# A minibinder for a cupin type-2 domain-containing protein from Pseudomonadota

Target sequence: MQIRRVVTGHDGQGKSVFISDASAPRAKDFSDIPGYGFSQVWCSEAALDGDQSTQGGSLLPGVGGSSLLMVSFPPDSVMAAPLDPQRAFAEMVEALPGLIECFEPEAPGMHRTPTLDYVVIIEGELWLELDDGEERLLRSGEVVIQNGTRHAWRNKSDQVAKAVFFMQGMAR

Starting binder sequence: NEEKKKKKKKFLKKQKKKLIKALKKLKKKLKKEDDDNDEEIKTVKELIKQLKNADDDEEELISLFGTVMQFFWVPHSKNKKKK

Computed backbone of the complex, before any changes:
Amino acid sequence: MQIRRVVTGHDGQGKSVFISDASAPRAKDFSDIPGYGFSQVWCSEAALDGDQSTQGGSLLPGVGGSSLLMVSFPPDSVMAAPLDPQRAFAEMVEALPGLIECFEPEAPGMHRTPTLDYVVIIEGELWLELDDGEERLLRSGEVVIQNGTRHAWRNKSDQVAKAVFFMQGMAR
Amino acid sequence: NEEKKKKKKKFLKKQKKKLIKALKKLKKKLKKEDDDNDEEIKTVKELIKQLKNADDDEEELISLFGTVMQFFWVPHSKNKKKK
Repeated sequence: MQIRRVVTGHDGQGKSVFISDASAPRAKDFSDIPGYGFSQVWCSEAALDGDQSTQGGSLLPGVGGSSLLMVSFPPDSVMAAPLDPQRAFAEMVEALPGLIECFEPEAPGMHRTPTLDYVVIIEGELWLELDDGEERLLRSGEVVIQNGTRHAWRNKSDQVAKAVFFMQGMAR
Repeated sequence: NEEKKKKKKKFLKKQKKKLIKALKKLKKKLKKEDDDNDEEIKTVKELIKQLKNADDDEEELISLFGTVMQFFWVPHSKNKKKK
């Protein structure tokens, strides 16, 4: 998923300047799951200055840190029936460190992260599924506050959906 | 790098355990249903056997997890469809 990232900062005289204007450097388009992809646009840790996304590692922030993640979700029909499910899972293990560990293999899509998430649907529509089959439909421009609850994102449409996740690391 | 290897091994061991437990639970449920589930039960038994036999093989486990997780995408119990 290619995301133009504009970063501002200060020069040696304290003037506001553009530091960079380029594609966010940590991005993935899944070969084995067409339309699935992400960009970790920014990642910060509480004691560190600047973007930590280029260090690799977990997609989840540590306690007191944050992660800005943009995700494209293909239709559920694509997610459920990859041409090579073995290669698709291998690709997820490689590309989703920290995040893949939070998913339930016996309930595909269901996961929980120790984070407070501000989520905005930016394109298409997604159903948010909680426990006991409870679901809510969210369209472009609508917002979710995810309080570390067990959930799944379901794309019941025939189009790719996109959302932005501002994830904040929480103790428990 | 050594820490990454340890975390991946722990992850695979935990996921294997979860999948075997879920498959055993599904097998028990299918046997109790008054439907012709013999093919599905046979598939579940084979998946359990393959998971157990792939004990230390990381590549085989990852491959099997892909197959088993895709298997769980499809509902297998008629009682769940009515809720």

All structures and effects on binding described here are computational predictions, not measurements.

## The contact faces of binder helices 1 and 3

The first trial makes the substitution Lys8Ile in binder helix 1, where the lysine only grazes target Val93. Introduced into the starting design, it produces no net change in predicted binding. The isoleucine rests more fully against Val93, but this added nonpolar contact apparently counts for little, and Lys8 stays.

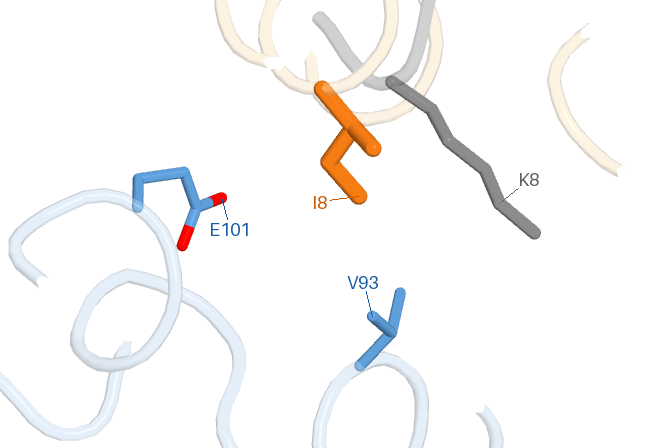
Lys8Ile near target Val93 and Glu101, with the old side chain gray, the new one orange and target residues blue. Dashes in these pictures mark polar contacts in a single prediction; a bond that most other predictions lack is treated as absent in the text.

Binder Trp73, in helix 3, lies against target Met79, Ala80 and Pro108. Under Trp73Met, predicted affinity holds steady. Methionine keeps Ala80 and Pro108 but loses Met79, while binder Gln70 gains contact with target Pro82 and a hydrogen bond to the Ala80 backbone. These changes may offset one another. The tryptophan is retained.

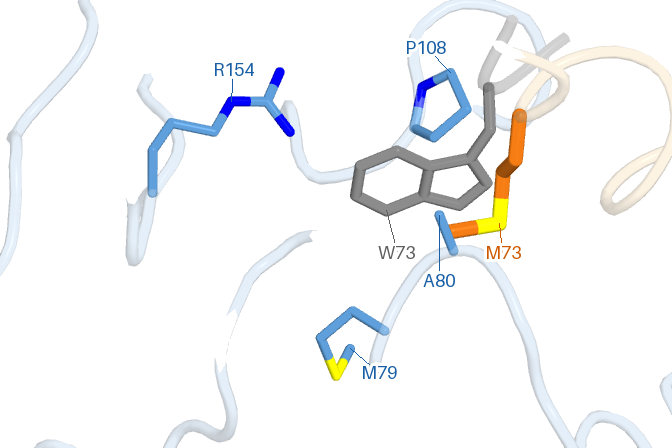
Trp73Met with target Met79, Ala80, Pro108 and Arg154.

The next trial, Phe11Ala, removes a helix 1 ring that touches target Val93, Ile100 and Glu101. In this binder, the substitution reduces predicted binding. No reliable pose emerges, so the new contacts cannot be described. A methyl group probably covers too little of this largely nonpolar patch, and Phe11 stays.

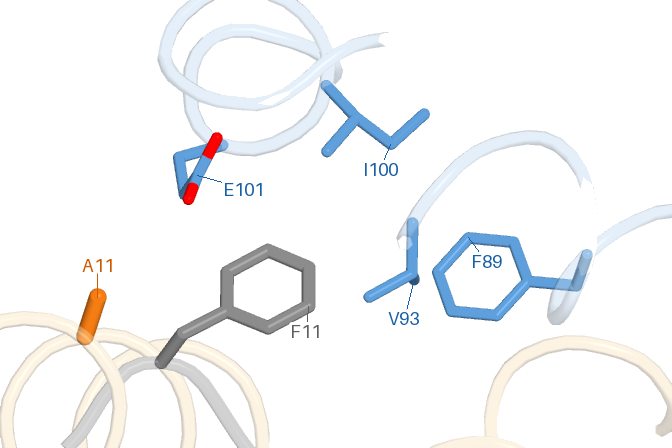
Phe11Ala with target Phe89, Val93, Ile100 and Glu101.

## Along the target helix from Pro85 to Glu94

Gly66Ala alters a helix 3 position that only brushes target Pro85 and Phe89. The binder carrying it is predicted to outperform the starting design, and becomes the current lead. The new methyl group settles against target Pro85 and Gln86. It likely fills a small gap, and alanine also favors a helix more than glycine does.

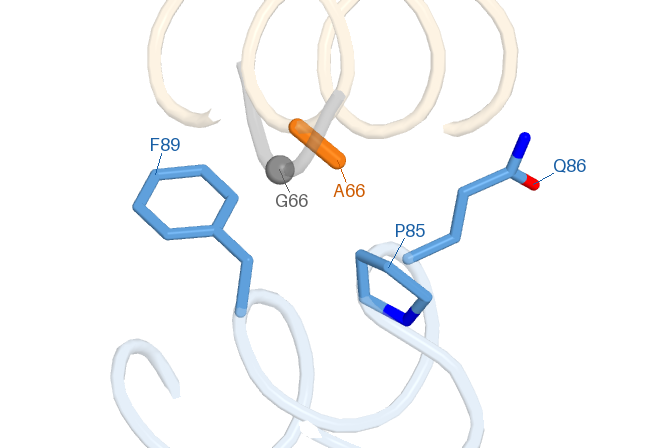
Gly66Ala with target Pro85, Gln86 and Phe89.

In helix 1, binder Lys4 forms a salt bridge with target Glu94. With Lys4Arg installed, the design is expected to be an equivalent binder. Arginine makes the same bridge, suggesting that either positive side chain serves. The current lead keeps lysine.

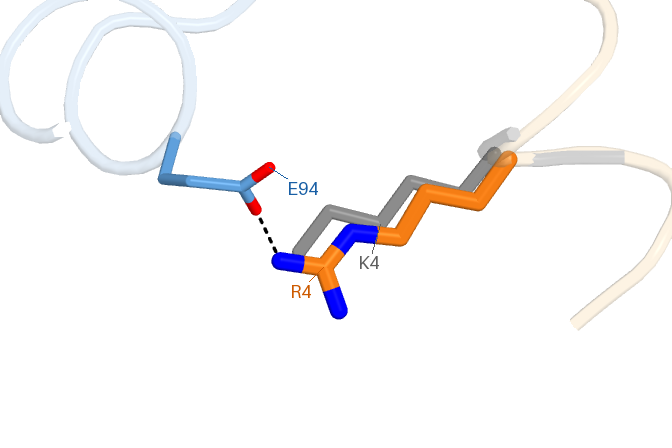
Lys4Arg with target Glu94.

## Around the target loops at Pro97 and Pro105

Binder Gln15, further along helix 1, touches target Pro105. The modeled complex suggests that Gln15Leu tightens binding relative to the current lead, and the substitution is carried forward. Leucine holds Pro105 and also reaches target Phe89. A nonpolar side chain plausibly suits these rings better than an amide, enough to outweigh losing the bridge from binder Lys4 to target Glu94 and the contact of binder Lys18 with Pro105.

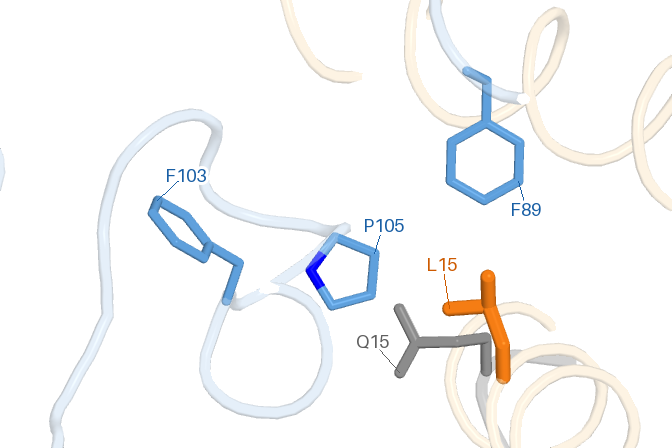
Gln15Leu with target Phe89, Phe103 and Pro105.

Lys7Trp replaces a helix 1 residue that has no lasting contact with the target. Introduced into the current lead, it produces a gain in predicted binding and is adopted. The indole lies across target Val93, Pro97, Ile100 and Glu101 and hydrogen-bonds to Glu101. Binder Lys4 also recovers its bridge to target Glu94 and bonds to that residue's backbone. The gain probably comes from extending the patch covered by binder Phe11 with a ring that offers both nonpolar area and a hydrogen-bond donor.

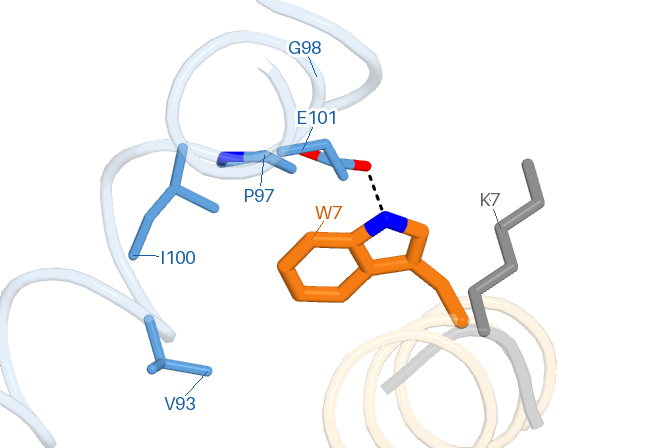
Lys7Trp with target Val93, Pro97, Gly98, Ile100 and Glu101.

## Binder helix 3 and the loop beyond it

Binder His76 sits in a loop and makes no persistent contact with the target. Under His76Arg, computed affinity is essentially unchanged. Arginine finds no steady partner either, which likely explains the indifference, and histidine remains.

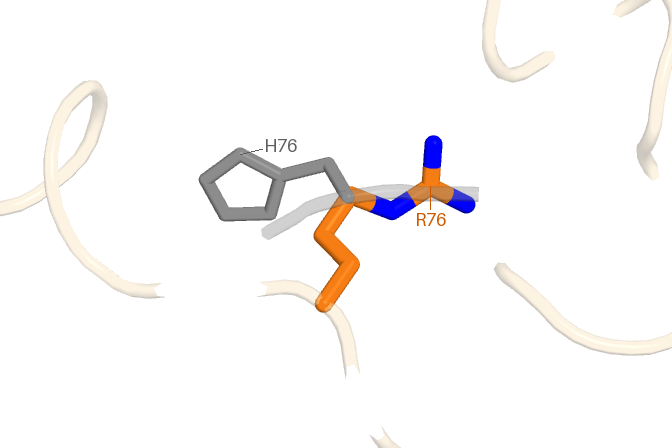
His76Arg, with the old binder overlaid on the new pose and no target residue near enough to draw.

In the current lead, binder Ala66 rests against target Gln86. Here Ala66Ser does not appreciably alter predicted binding. Serine keeps that contact and adds a hydrogen bond to the Gln86 backbone, while binder Lys18 again touches target Pro105. The new bond may only repay the cost of taking a hydroxyl out of water. Alanine is kept.

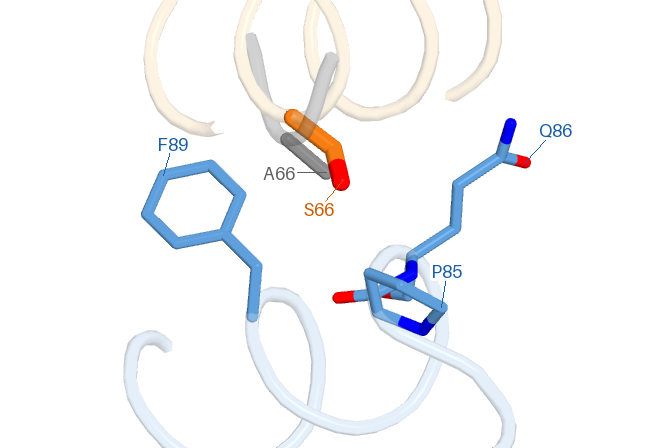
Ala66Ser with target Pro85, Gln86 and Phe89.

## The patch at target Val93, Ile100 and Glu101

Phe11Leu exchanges the binder ring lying on Val93, Ile100 and Glu101 for a branched aliphatic group. The binder carrying it is predicted to underperform the current lead by a wide margin. Leucine touches the same residues, but binder Trp7 loses target Val93 and binder Lys4 loses its backbone bond to target Glu94. New contacts elsewhere, including binder Ala22 and Phe72 with target Pro105, do not compensate. The ring's size and flat shape may help seat its neighbors.

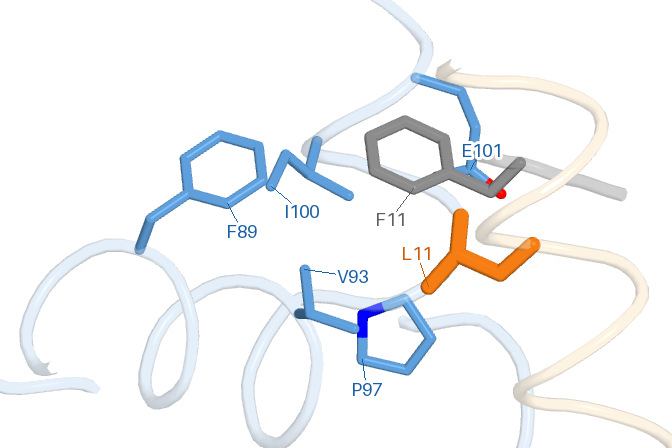
Phe11Leu with target Phe89, Val93, Pro97, Ile100 and Glu101.

The following trial, Phe11Glu, puts an acid in place of the same ring. With it installed, the design is expected to be a far inferior binder. The pose shifts, the glutamate lies near the like charge of target Glu101, and binder Lys4 parts from target Glu94. Repulsion probably compounds the loss of nonpolar cover, and Phe11 is retained.

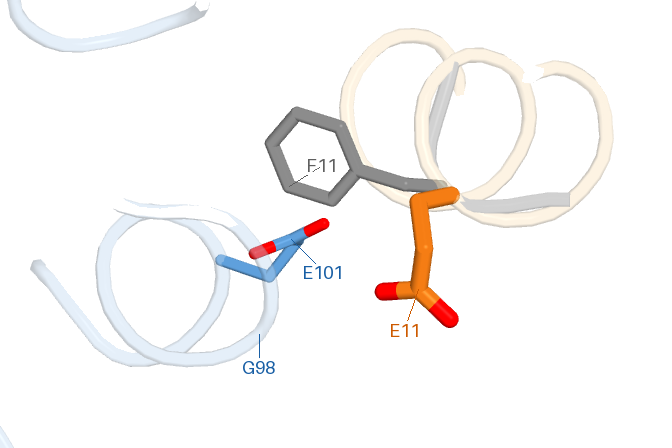
Phe11Glu with target Gly98 and Glu101, the old binder overlaid on the new pose.

Binder Trp7 spans target Val93, Pro97, Ile100 and Glu101, with a hydrogen bond to the last. The modeled complex suggests that Trp7Tyr loosens binding. Tyrosine keeps Pro97 and Glu101, including the hydrogen bond, and adds a bond to the backbone of target Gly98. However, it gives up Val93 and Ile100, and binder Lys4 loses its backbone bond to target Glu94. Nonpolar coverage seems to matter more here than extra polar bonding, so tryptophan stays.

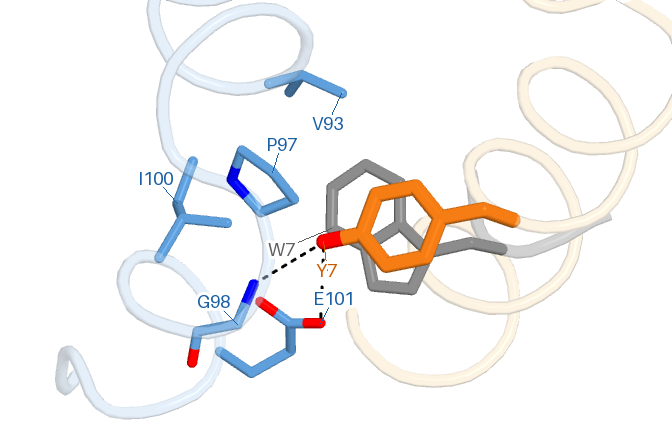
Trp7Tyr with target Val93, Pro97, Gly98, Ile100 and Glu101.

Phe11Met offers a flexible nonpolar chain where the binder's ring meets target Val93, Ile100 and Glu101. Introduced into the current lead, it produces a large loss in predicted binding and is set aside. Methionine keeps these partners and adds target Pro97, yet binder Trp7 leaves Val93 and Ile100. As with leucine, reaching the patch appears insufficient without the ring's shape.

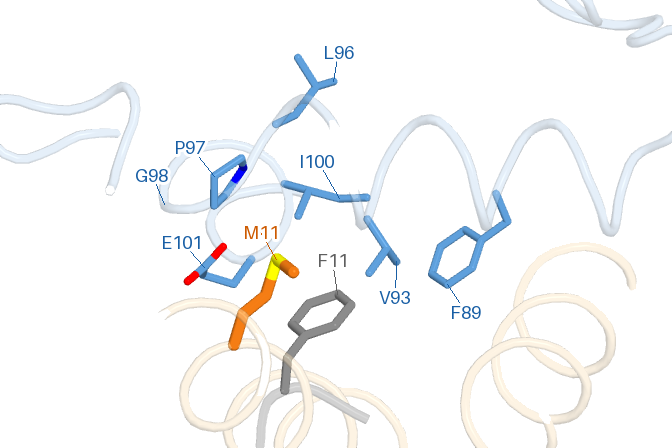
Phe11Met with target Phe89, Val93, Leu96, Pro97, Gly98, Ile100 and Glu101.

## Binder positions facing target Gln86 and Glu101

Ala66Leu enlarges the helix 3 side chain that touches target Gln86. Under this substitution, predicted affinity goes down. Leucine reaches target Pro85 and Phe89 as well as Gln86, but binder Gln70 loses Pro85 and binder Trp73 loses target Ala80. The site seems to fit a small group such as alanine or serine, whereas leucine may pry the adjoining turns away. Ala66 stays.

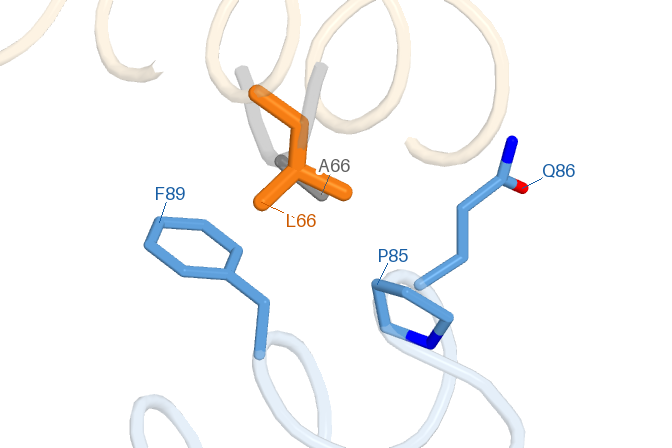
Ala66Leu with target Pro85, Gln86 and Phe89.

Phe11Asn places a short, neutral amide where the binder's ring covers target Val93, Ile100 and Glu101. In this binder, it sharply reduces predicted binding and is not kept. The pose moves, asparagine retains only Glu101, and binder Trp7 loses Val93. Since no charge is introduced, the result supports the inference that losing the ring is costly in itself.

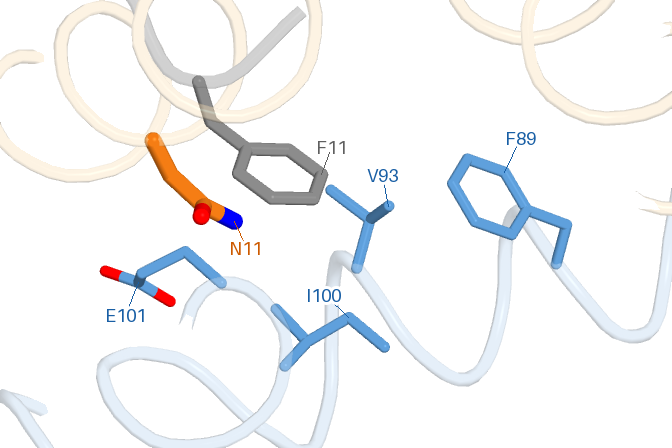
Phe11Asn with target Phe89, Val93, Ile100 and Glu101.

Binder Ser63, in helix 3, touches and hydrogen-bonds to target Gln86. The binder carrying Ser63Asn is predicted to match the current lead. Asparagine preserves the contact without the hydrogen bond, which suggests that this bond contributes little. Serine remains.

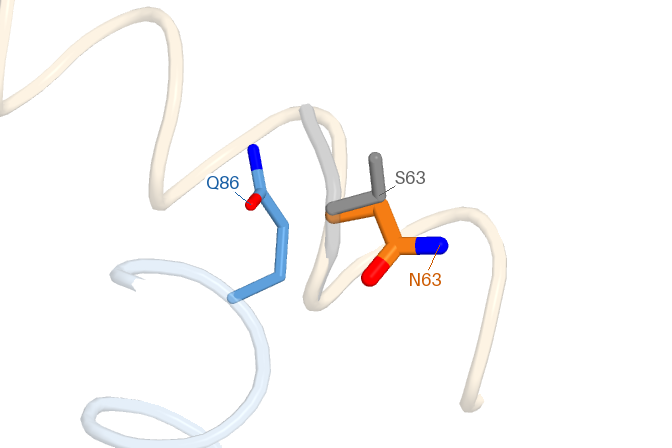
Ser63Asn with target Gln86.

## What the target asks of a binder

The best design combines Gly66Ala, Gln15Leu and Lys7Trp. It is predicted to bind far better than the starting design, with a confidently modeled interface.

Final binder sequence: NEEKKKWKKKFLKKLKKKLIKALKKLKKKLKKEDDDNDEEIKTVKELIKQLKNADDDEEELISLFATVMQFFWVPHSKNKKKK

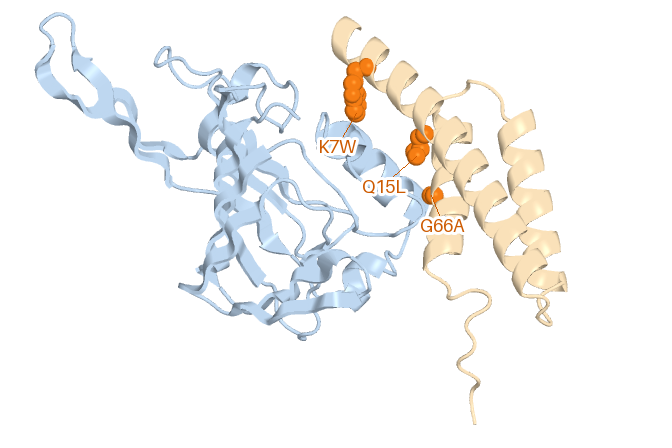
The whole final complex, with the target pale blue, the binder pale orange and side chains that differ from the start as orange spheres.

The predictions favor broad aromatic cover of target Val93, Ile100 and Glu101. Binder position 11 needs phenylalanine over every alternative tried, and position 7 does best with tryptophan, which also reaches target Pro97 and bonds to Glu101. Position 15 favors leucine against target Phe89 and Pro105, and position 66 favors alanine or serine beside target Gln86.

Binder Ile62, Phe65 and Met69 also contact target Phe89, while Leu19 and Met69 meet target Pro105, though these positions are untested. Lysine or arginine at binder position 4 pairs with target Glu94, and positions 8, 63, 73 and 76 tolerate the substitutions tried without predicted gain.

The predictions argue against aliphatic, polar or acidic replacements for binder Phe11, a smaller ring at position 7, and either glycine or a bulky side chain at position 66. They give little reward for an added hydrogen bond or contact when the surrounding nonpolar fit is lost.